# Reading the interface of a minibinder against a heptose phosphatase

The starting design is a 69-residue minibinder with three helices. It is modelled with its second and third helices resting against the target, D,D-heptose 1,7-bisphosphate phosphatase from Verrucomicrobiae.

Target sequence: MSGGTDRRCRAVFFDRDGVVNRSPGAGYVLAPDQFHLNDGIAEAVRFLNERSVLAIVVTSQKGVGKGLMSDDDLAAIHRRMESELAEKGAAFDAIYAYTGTPRCPHRAKPDPEMILTAAERFSIDLRLSWMIGDADRDIAMGRAAGLAGTIRLRGEKPIATPADHTLESPLEILDFLRRIL

Starting binder: MDERSRQEAIRYLQSLYRKAAEIEASEGPSEAILEILKDIRVAIRHLENGLDVPEGLLAVIEEWARAQQ

Here is the predicted structure of the unmutated complex.
């Protein structure tokens, strides 16, 4: 490596349901009016924006492949998400969604493909990057990608794959990110 | 779909729900068993509301059911 700096960036990868937005529980988020941003997320994402750390969503949206919603429905939900963040001065840098359809270019969690695709596009140093998820598949995906660490947001899902760190609510994310970034 | 066929479909789905719930009780929760319990419940709700079960949802439920035989 030369005397010039490698301009590779860091990222925080977020699962959507149960992290960015209120968990749908025994249901699905199928329309924008069912999307409810969790308190604390906008502040955490804004912190990343201000420090030039990428904030990237990686989500499983198998409701599309199950025929419960369309690609256009999913796009409308994500426009609502982006609008709510924008009202609070925050923005995700990218959104990757596995839909479970034949046309989907992505692979399902825990395969790290969505993370690796983002890393190639944005020149992300994965060894300096993090995953925040509420499910075993999120933790396994982050580990398979070789991330610096994995963060579990505790919810109702069973835990068989312990994360490097566990947080009890989305409100704890900002302070945690301030400590590690 | 007529009412008789709707009620027959509901009863079938309810039997699959009971089977999935028995597996959860004996083997403990997993992401897979919790997802199929959710999907069956959603399918029943569609029928109860006078809607057809989407083909993709029915396909995942039937694939699971065949794997239990």
């Amino acid at each position: 490596m030369s005397g010039g700096t490698d301009r590779r960036c860091r990222a925080v990868f977020f699962d959507r349901d149960g992290v960015v937005n209120r968990s749908p529980g025994a249901g699905y988020v199928l329309a924008p009016d069912q999307f409810h941003l969790n308190d604390g997320i906008a502040e955490a994402v804004r912190f990343l924006n201000e420090r030039s750390v990428l904030a990237i969503v990686v989500t499983s949206q198998k409701g599309v492949g199950k025929g419960l919603m369309s690609d256009d429905d999913l796009a409308a939900i994500h426009r609502r998400m982006e609008s709510e963040l924008a009202e609070k001065g925050a923005a995700f840098d990218a959104i990757y969604a596995y839909t479970g359809t034949p046309r989907c270019p992505h692979r399902a969690k825990p395969d790290p493909e969505m993370i690796l695709t983002a890393a190639e596009r944005f020149s992300i140093d994965l060894r300096l990057s993090w995953m925040i998820g509420d499910a075993d598949r999120d933790i396994a995906m982050g580990r398979a990608a070789g991330l610096a660490g994995t963060i579990r947001l505790r919810g109702e899902k069973p835990i068989a794959t312990p994360a490097d760190h566990t947080l009890e609510s989305p409100l704890e994310i900002l302070d945690f990110l301030r400590r590690i970034l | 779909m007529d009412e008789r066929s709707r009620q027959e479909a509901i009863r079938y789905l309810q039997s699959l729900y009971r089977k999935a719930a028995e597996i959860e009780a004996s083997e403990g929760p997993s992401e897979a068993i919790l997802e199929i319990l959710k999907d069956i419940r959603v399918a029943i709700r569609h029928l109860e509301n006078g809607l057809d079960v989407p083909e993709g949802l029915l396909a995942v439920i039937e694939e699971w059911a065949r794997a239990q035989q």

All structures and outcomes here come from computer prediction, and none has been confirmed by experiment.

Helix 2 presents a row of acidic side chains. The binder's E31 forms a salt bridge with target R137 and a hydrogen bond to the backbone of target D136, although that brings it near the aspartate's negative charge. Binder E35 pairs with target K62 and K66, while binder D39 pairs with K66 and hydrogen bonds to target Y28.

Packing contacts surround these charges. The binder's P29 and L34 lie against target P158, its K38 runs along the target loop of A26, G27 and Y28, and its V42 meets that same tyrosine. Further along, binder P54 rests on target G67, and L57 and V60 of helix 3 press against target K66.

Each mutant is built on the current lead, meaning the best design so far, and judged against it. Mutations always refer to the binder.

## Around the target's K66 and Y28

Does L57W raise, lower or preserve predicted binding to the target?

Result: It lowers it sharply. The binder's L57 lies against target K66, and their backbones share a hydrogen bond. With tryptophan there, the binder cannot be placed reliably. A plausible reading is that the large indole ring does not fit where two backbones approach so closely. The starting design remains the lead.

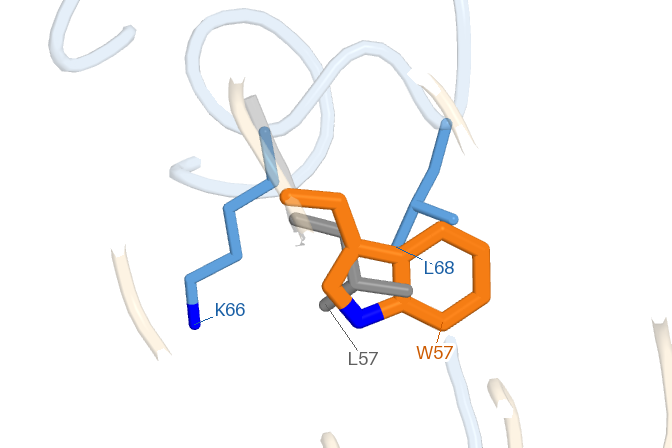
L57W laid onto the earlier pose near target K66 and L68, with the old side chain in gray, the new one in orange and target residues in blue. Each close-up shows one of several predicted models, with close polar atoms joined by dashes; the text counts only contacts that most of the models share.

For predicted binding, is S30E/V60I an upgrade or a downgrade?

Result: A large downgrade. Binder S30 only grazes target P158, whereas V60 sits against target K66, and the mutant has no dependable docking position. Isoleucine may crowd the lysine, or glutamate may be unwelcome beside the binder's acidic E31. Since the mutations arrive together, neither can be singled out.

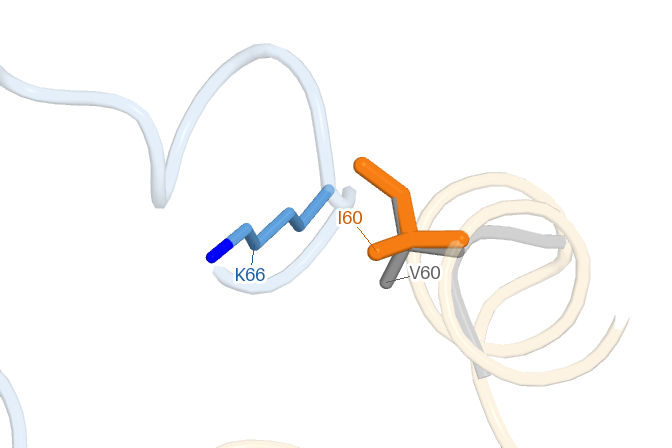
V60I beside target K66.

Suppose we swap in S30L/V42L. Would that be an upgrade for modelled binding?

Result: No, a downgrade. Position 30 loses its light touch on target P158, while L42 keeps the contact with target Y28 and also reaches target L68. An added contact, then, does not guarantee a better design. The cost may lie in an exposed leucine on the loop or in the fit at position 42, but the contacts do not settle it.

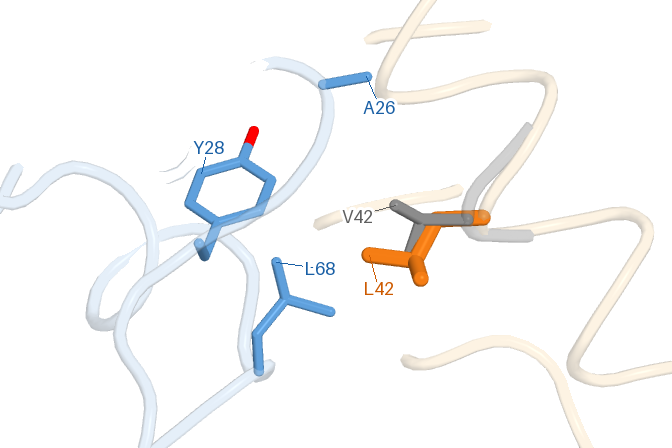
V42L with target A26, Y28 and L68.

How does predicted affinity change with E31Y/E35D?

Result: It falls steeply. In the lead, these glutamates form salt bridges with target R137, K62 and K66, and without them no trustworthy pose emerges. Tyrosine removes the charge at position 31, while aspartate keeps it at 35 on a side chain one carbon shorter. Lost charge, lost reach or both could be responsible.

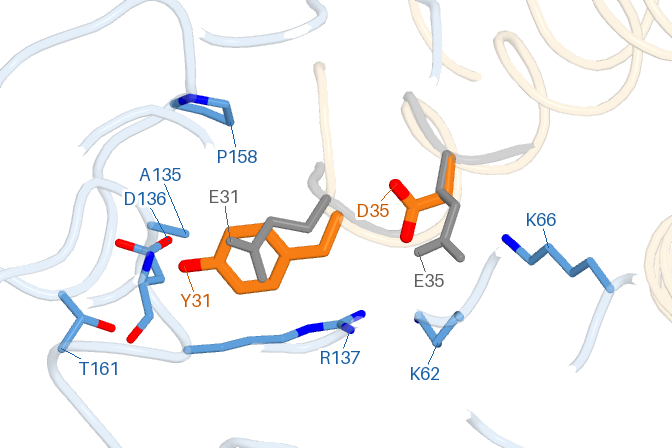
E31Y/E35D laid onto the earlier pose, with target residues including K62, K66, D136 and R137.

What is your verdict on D39W/R41W: a help, a hindrance or neither for predicted binding?

Result: A serious hindrance. Binder D39 links target Y28 and K66, while R41 merely brushes target A26. The mutant's placement is uncertain. Tryptophan cannot replace the salt bridge, which makes D39W the natural suspect, although the added bulk at position 41 may also matter.

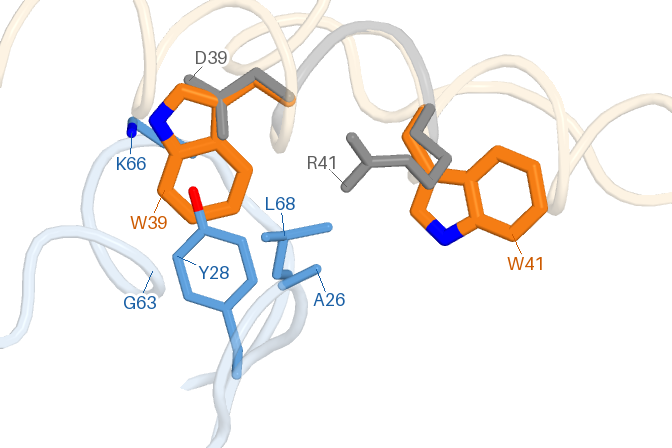
D39W/R41W laid onto the earlier pose, with target A26, Y28, G63, K66 and L68.

Is P54D/G56Q expected to raise, lower or preserve binding?

Result: It is expected to lower it. Binder P54 rests on target G67, and G56 skims target G65 and K66. The mutant has no well-defined pose. Proline restrains a backbone and glycine leaves room for a close approach, so these replacements may disturb the shape or the clearance at the entrance to helix 3. The starting design is still the lead.

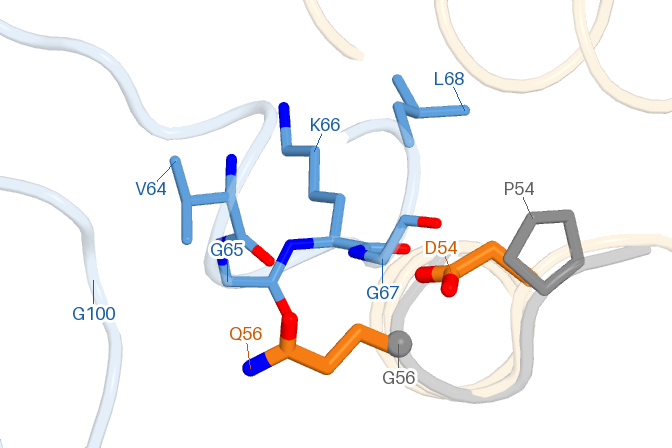
P54D/G56Q laid onto the earlier pose, with target residues including G65, K66 and G67.

## The rim and the centre of the contact face

Is A32D an upgrade or a downgrade for computed binding?

Result: An upgrade, and this mutant becomes the current lead. Neither the alanine nor the aspartate holds a consistent contact with the target in this comparison, so direct contacts do not explain the gain. One possibility is that another negative charge on helix 2 complements the basic patch that binder E31 and E35 already face.

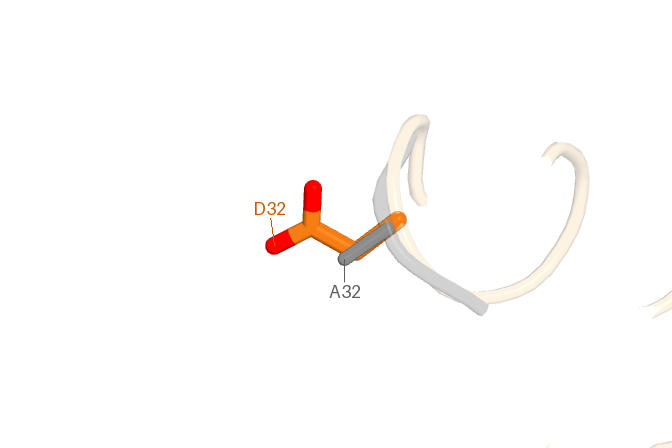
A32D, with no target residue close enough to be drawn.

Suppose we introduce E63R. Would predicted binding improve?

Result: No, it gets worse, and E63 stays. This helix 3 position makes no lasting contact with the target as either residue. Reversing its charge might act at a distance on the target's lysines, or alter the helix itself, but both ideas are conjecture.

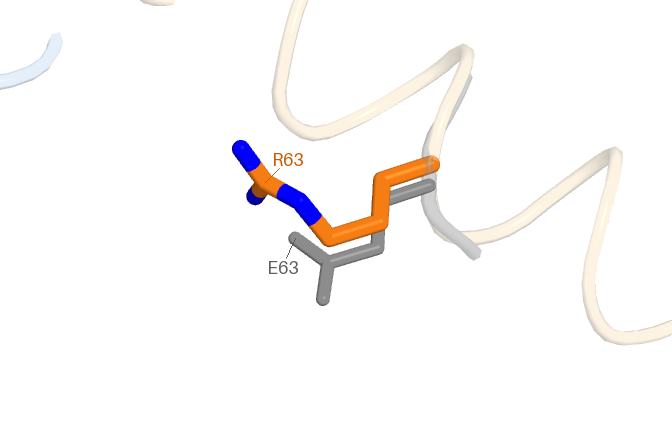
E63R, with no target residue near enough to show.

What happens to predicted affinity with G56W?

Result: It drops a long way. The binder's G56 lies just within reach of target G65 and K66, and with tryptophan the complex has no reliable arrangement. A faint contact at a glycine need not mean there is a cavity to fill. Taken with the earlier loss for the mutant containing G56Q, this suggests there is little room here for a large side chain.

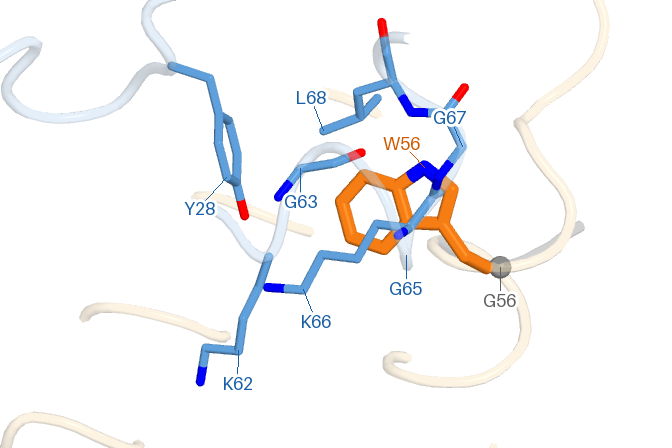
G56W laid onto the earlier pose, with target residues including Y28, G65, K66 and G67.

Would you call Q7E a help, a hindrance or neither for modelled binding?

Result: Neither, really. Position 7 is on helix 1, and neither glutamine nor glutamate engages the target. Extra negative charge apparently does not pay off everywhere on the binder. The current lead keeps Q7 and still carries only A32D.

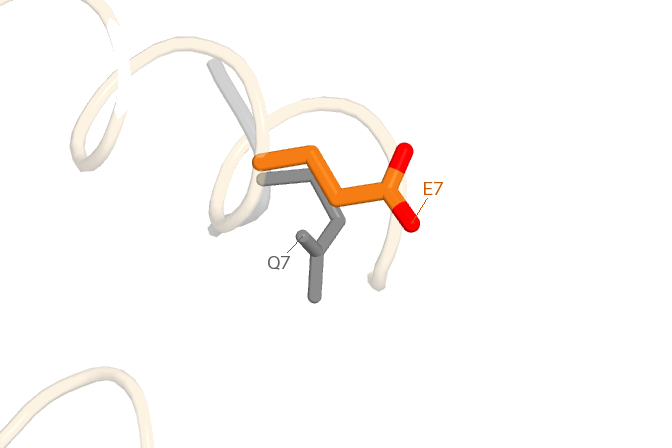
Q7E, with no target residue within drawing distance.

Does D39I/H46V raise, lower or preserve predicted binding?

Result: It lowers it. In the lead, D39 holds target Y28 and K66, and H46 lightly touches target L68. The mutant docks differently, with I39 grazing target R121 and V46 against target C9. Isoleucine can supply neither the hydrogen bond nor the salt bridge of aspartate, which may be why the binder moves, though H46V is not tested alone.

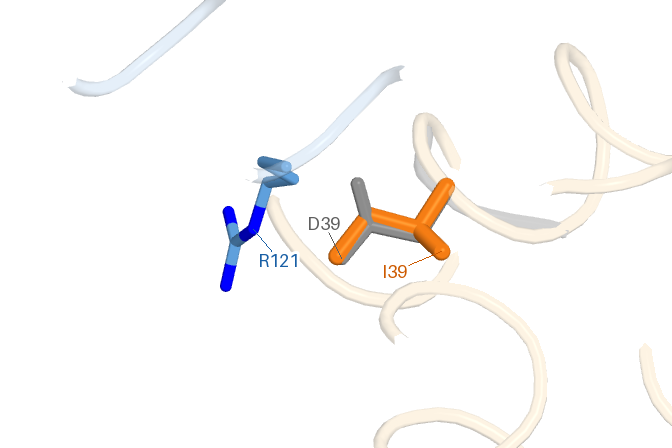
D39I near target R121, with the old binder laid onto the new pose.

For predicted binding, does Y12R/S30T count as an upgrade or a downgrade?

Result: An upgrade, and both mutations join A32D in the current lead. Position 12 on helix 1 has no regular target contact before or after, and T30 gives up the serine's faint contact with target P158. The interface offers no clear explanation. The benefit may come from within the binder, and it cannot be assigned to either mutation.

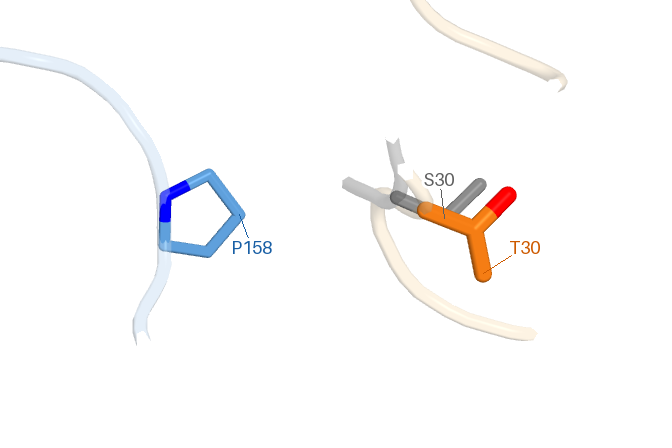
S30T near target P158.

Suppose we make D39Q/V42Y. Would that be a step up in expected binding?

Result: No, a big step down. The lead's D39 and V42 both engage target Y28, with D39 also pairing with target K66. The mutant adopts another pose, in which neither new residue keeps a stable contact. Glutamine can hydrogen bond but lacks the charge, and tyrosine may be too large for the valine's place. Either could dislodge helix 2.

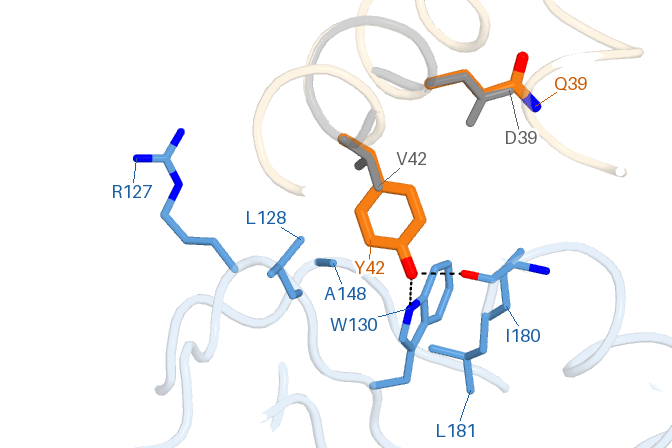
D39Q/V42Y with the old binder laid onto the new pose, showing target residues including R127, L128 and W130.

How does predicted affinity respond to E27R/L51K?

Result: It rises, and both mutations are carried forward. Position 27 is on helix 1 and position 51 is in the loop after helix 2. Neither holds on to the target before or after, so the contacts leave the gain unexplained. Notice that the pair makes the binder more positive, which argues against a simple rule that more acidic is better.

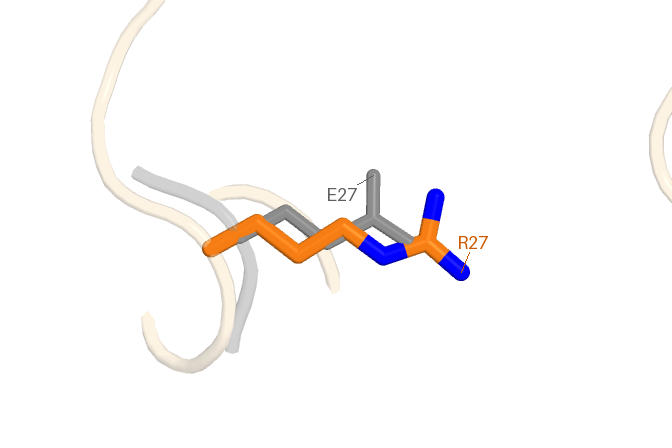
E27R, with no target residue close enough to appear.

## Along helices 2 and 3, from target R137 to K66

What do you make of P29G/D32K: a help, a hindrance or neither for predicted binding?

Result: A major hindrance. In the current lead, P29 lies against target P158, and D32 now forms a salt bridge with target R137, a contact not seen when it was introduced. In the mutant, G29 and K32 only brush those partners. Glycine removes the ring that did the packing, and lysine puts a positive charge near an arginine. Both plausibly cost something, in unknown shares.

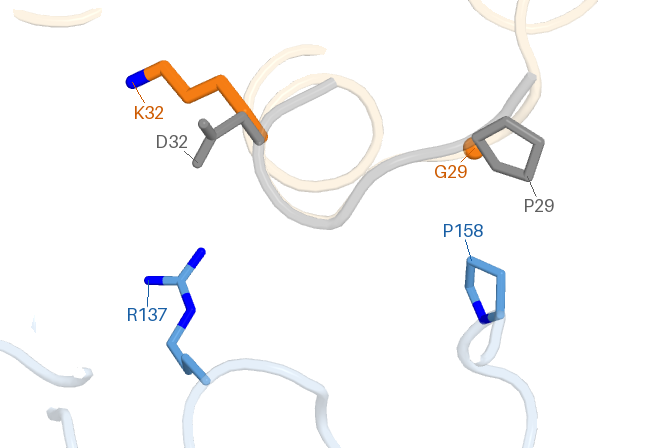
P29G/D32K with target R137 and P158.

Is R45D predicted to raise, lower or preserve binding?

Result: It is predicted to raise it, and R45D enters the current lead. Neither residue at this helix 2 position makes a persistent target contact. As with A32D, a more negative helix 2 may suit the basic site from a distance, but no direct interaction confirms that.

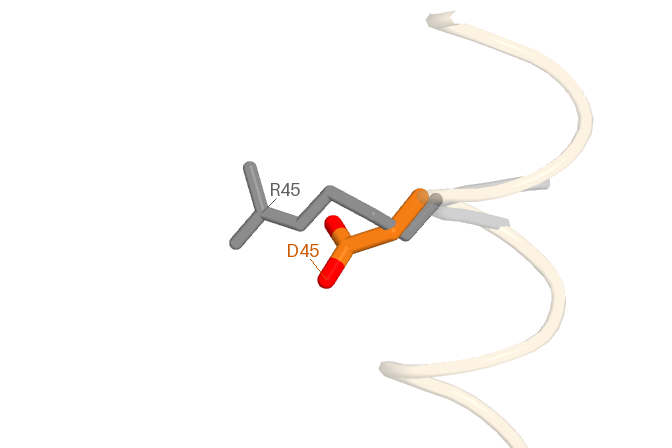
R45D, with no target residue near enough to be drawn.

For modelled binding, is E35M/D39E an upgrade or a downgrade?

Result: A severe downgrade. The lead's E35 now pairs with target R137 as well as K62 and K66, and D39 still joins target Y28 and K66. The mutant cannot be docked with any certainty. Methionine has reach without charge, while glutamate keeps the charge at position 39 but extends it further. The network probably depends on both charge and geometry, though this pair does not separate them.

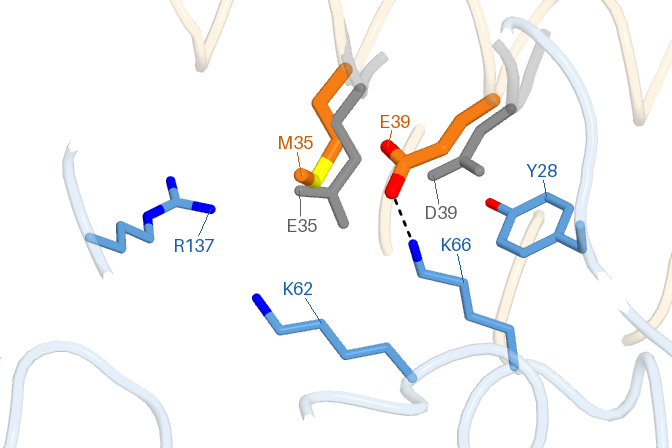
E35M/D39E with target Y28, K62, K66 and R137.

Suppose we substitute L57Y. Would that be an upgrade for predicted binding?

Result: No, a large downgrade, and the lead keeps L57. The leucine still lies against target K66 with their backbones hydrogen bonded, whereas the tyrosine mutant finds no convincing pose. Tyrosine and tryptophan each fare badly here as single mutations, which suggests that this spot cannot accommodate a large aromatic ring.

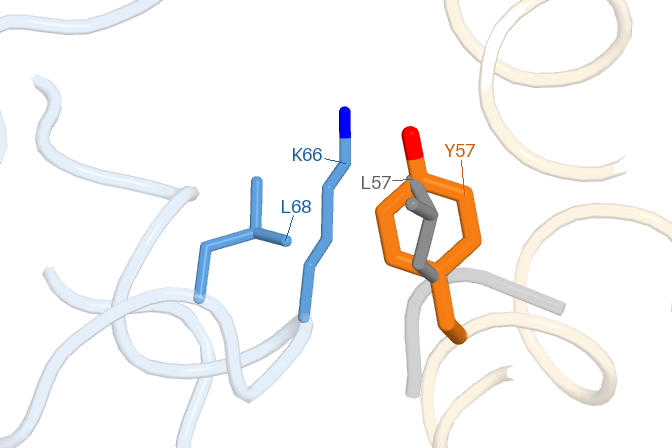
L57Y with target K66 and L68.

## The interface as a whole

The best design carries Y12R/E27R/S30T/A32D/R45D/L51K. It is predicted to bind far better than the starting design, and its interface is modelled with confidence.

Final binder: MDERSRQEAIRRLQSLYRKAAEIEASRGPTEDILEILKDIRVAIDHLENGKDVPEGLLAVIEEWARAQQ

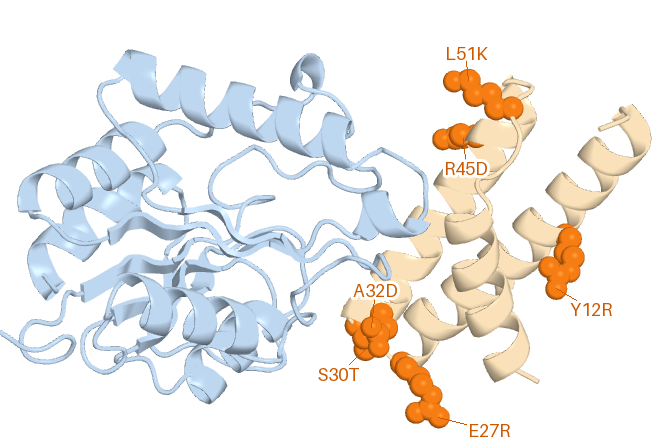
The final complex, with the target in pale blue, the binder in pale orange and the side chains that differ from the start as orange spheres.

What does this target want from a binder? The predictions favor an acidic helix 2 facing the target's K62, K66 and R137. On the binder, that means glutamates at 31 and 35, an aspartate at 32 to pair with target R137, and an aspartate at 39 to link target Y28 and K66. Every mutant that changes E31, E35 or D39 does worse, although each contains a second mutation.

Around those charges, the predictions favor keeping the original packing: binder P29 and L34 on target P158, K38 along the target's A26 to Y28 loop, V42 on target Y28 and L68, P54 on target G67, and the aliphatic L57 and V60 on target K66. Binder L34 and K38 are never varied, so their case rests on the modelled contacts alone.

The predictions argue most clearly against large aromatic side chains at binder positions 56 and 57, and they also discourage removing or resizing the central acids. All the gains come from positions with little or no target contact at the start, so the favored approach is to preserve the central contacts and explore the surface around them.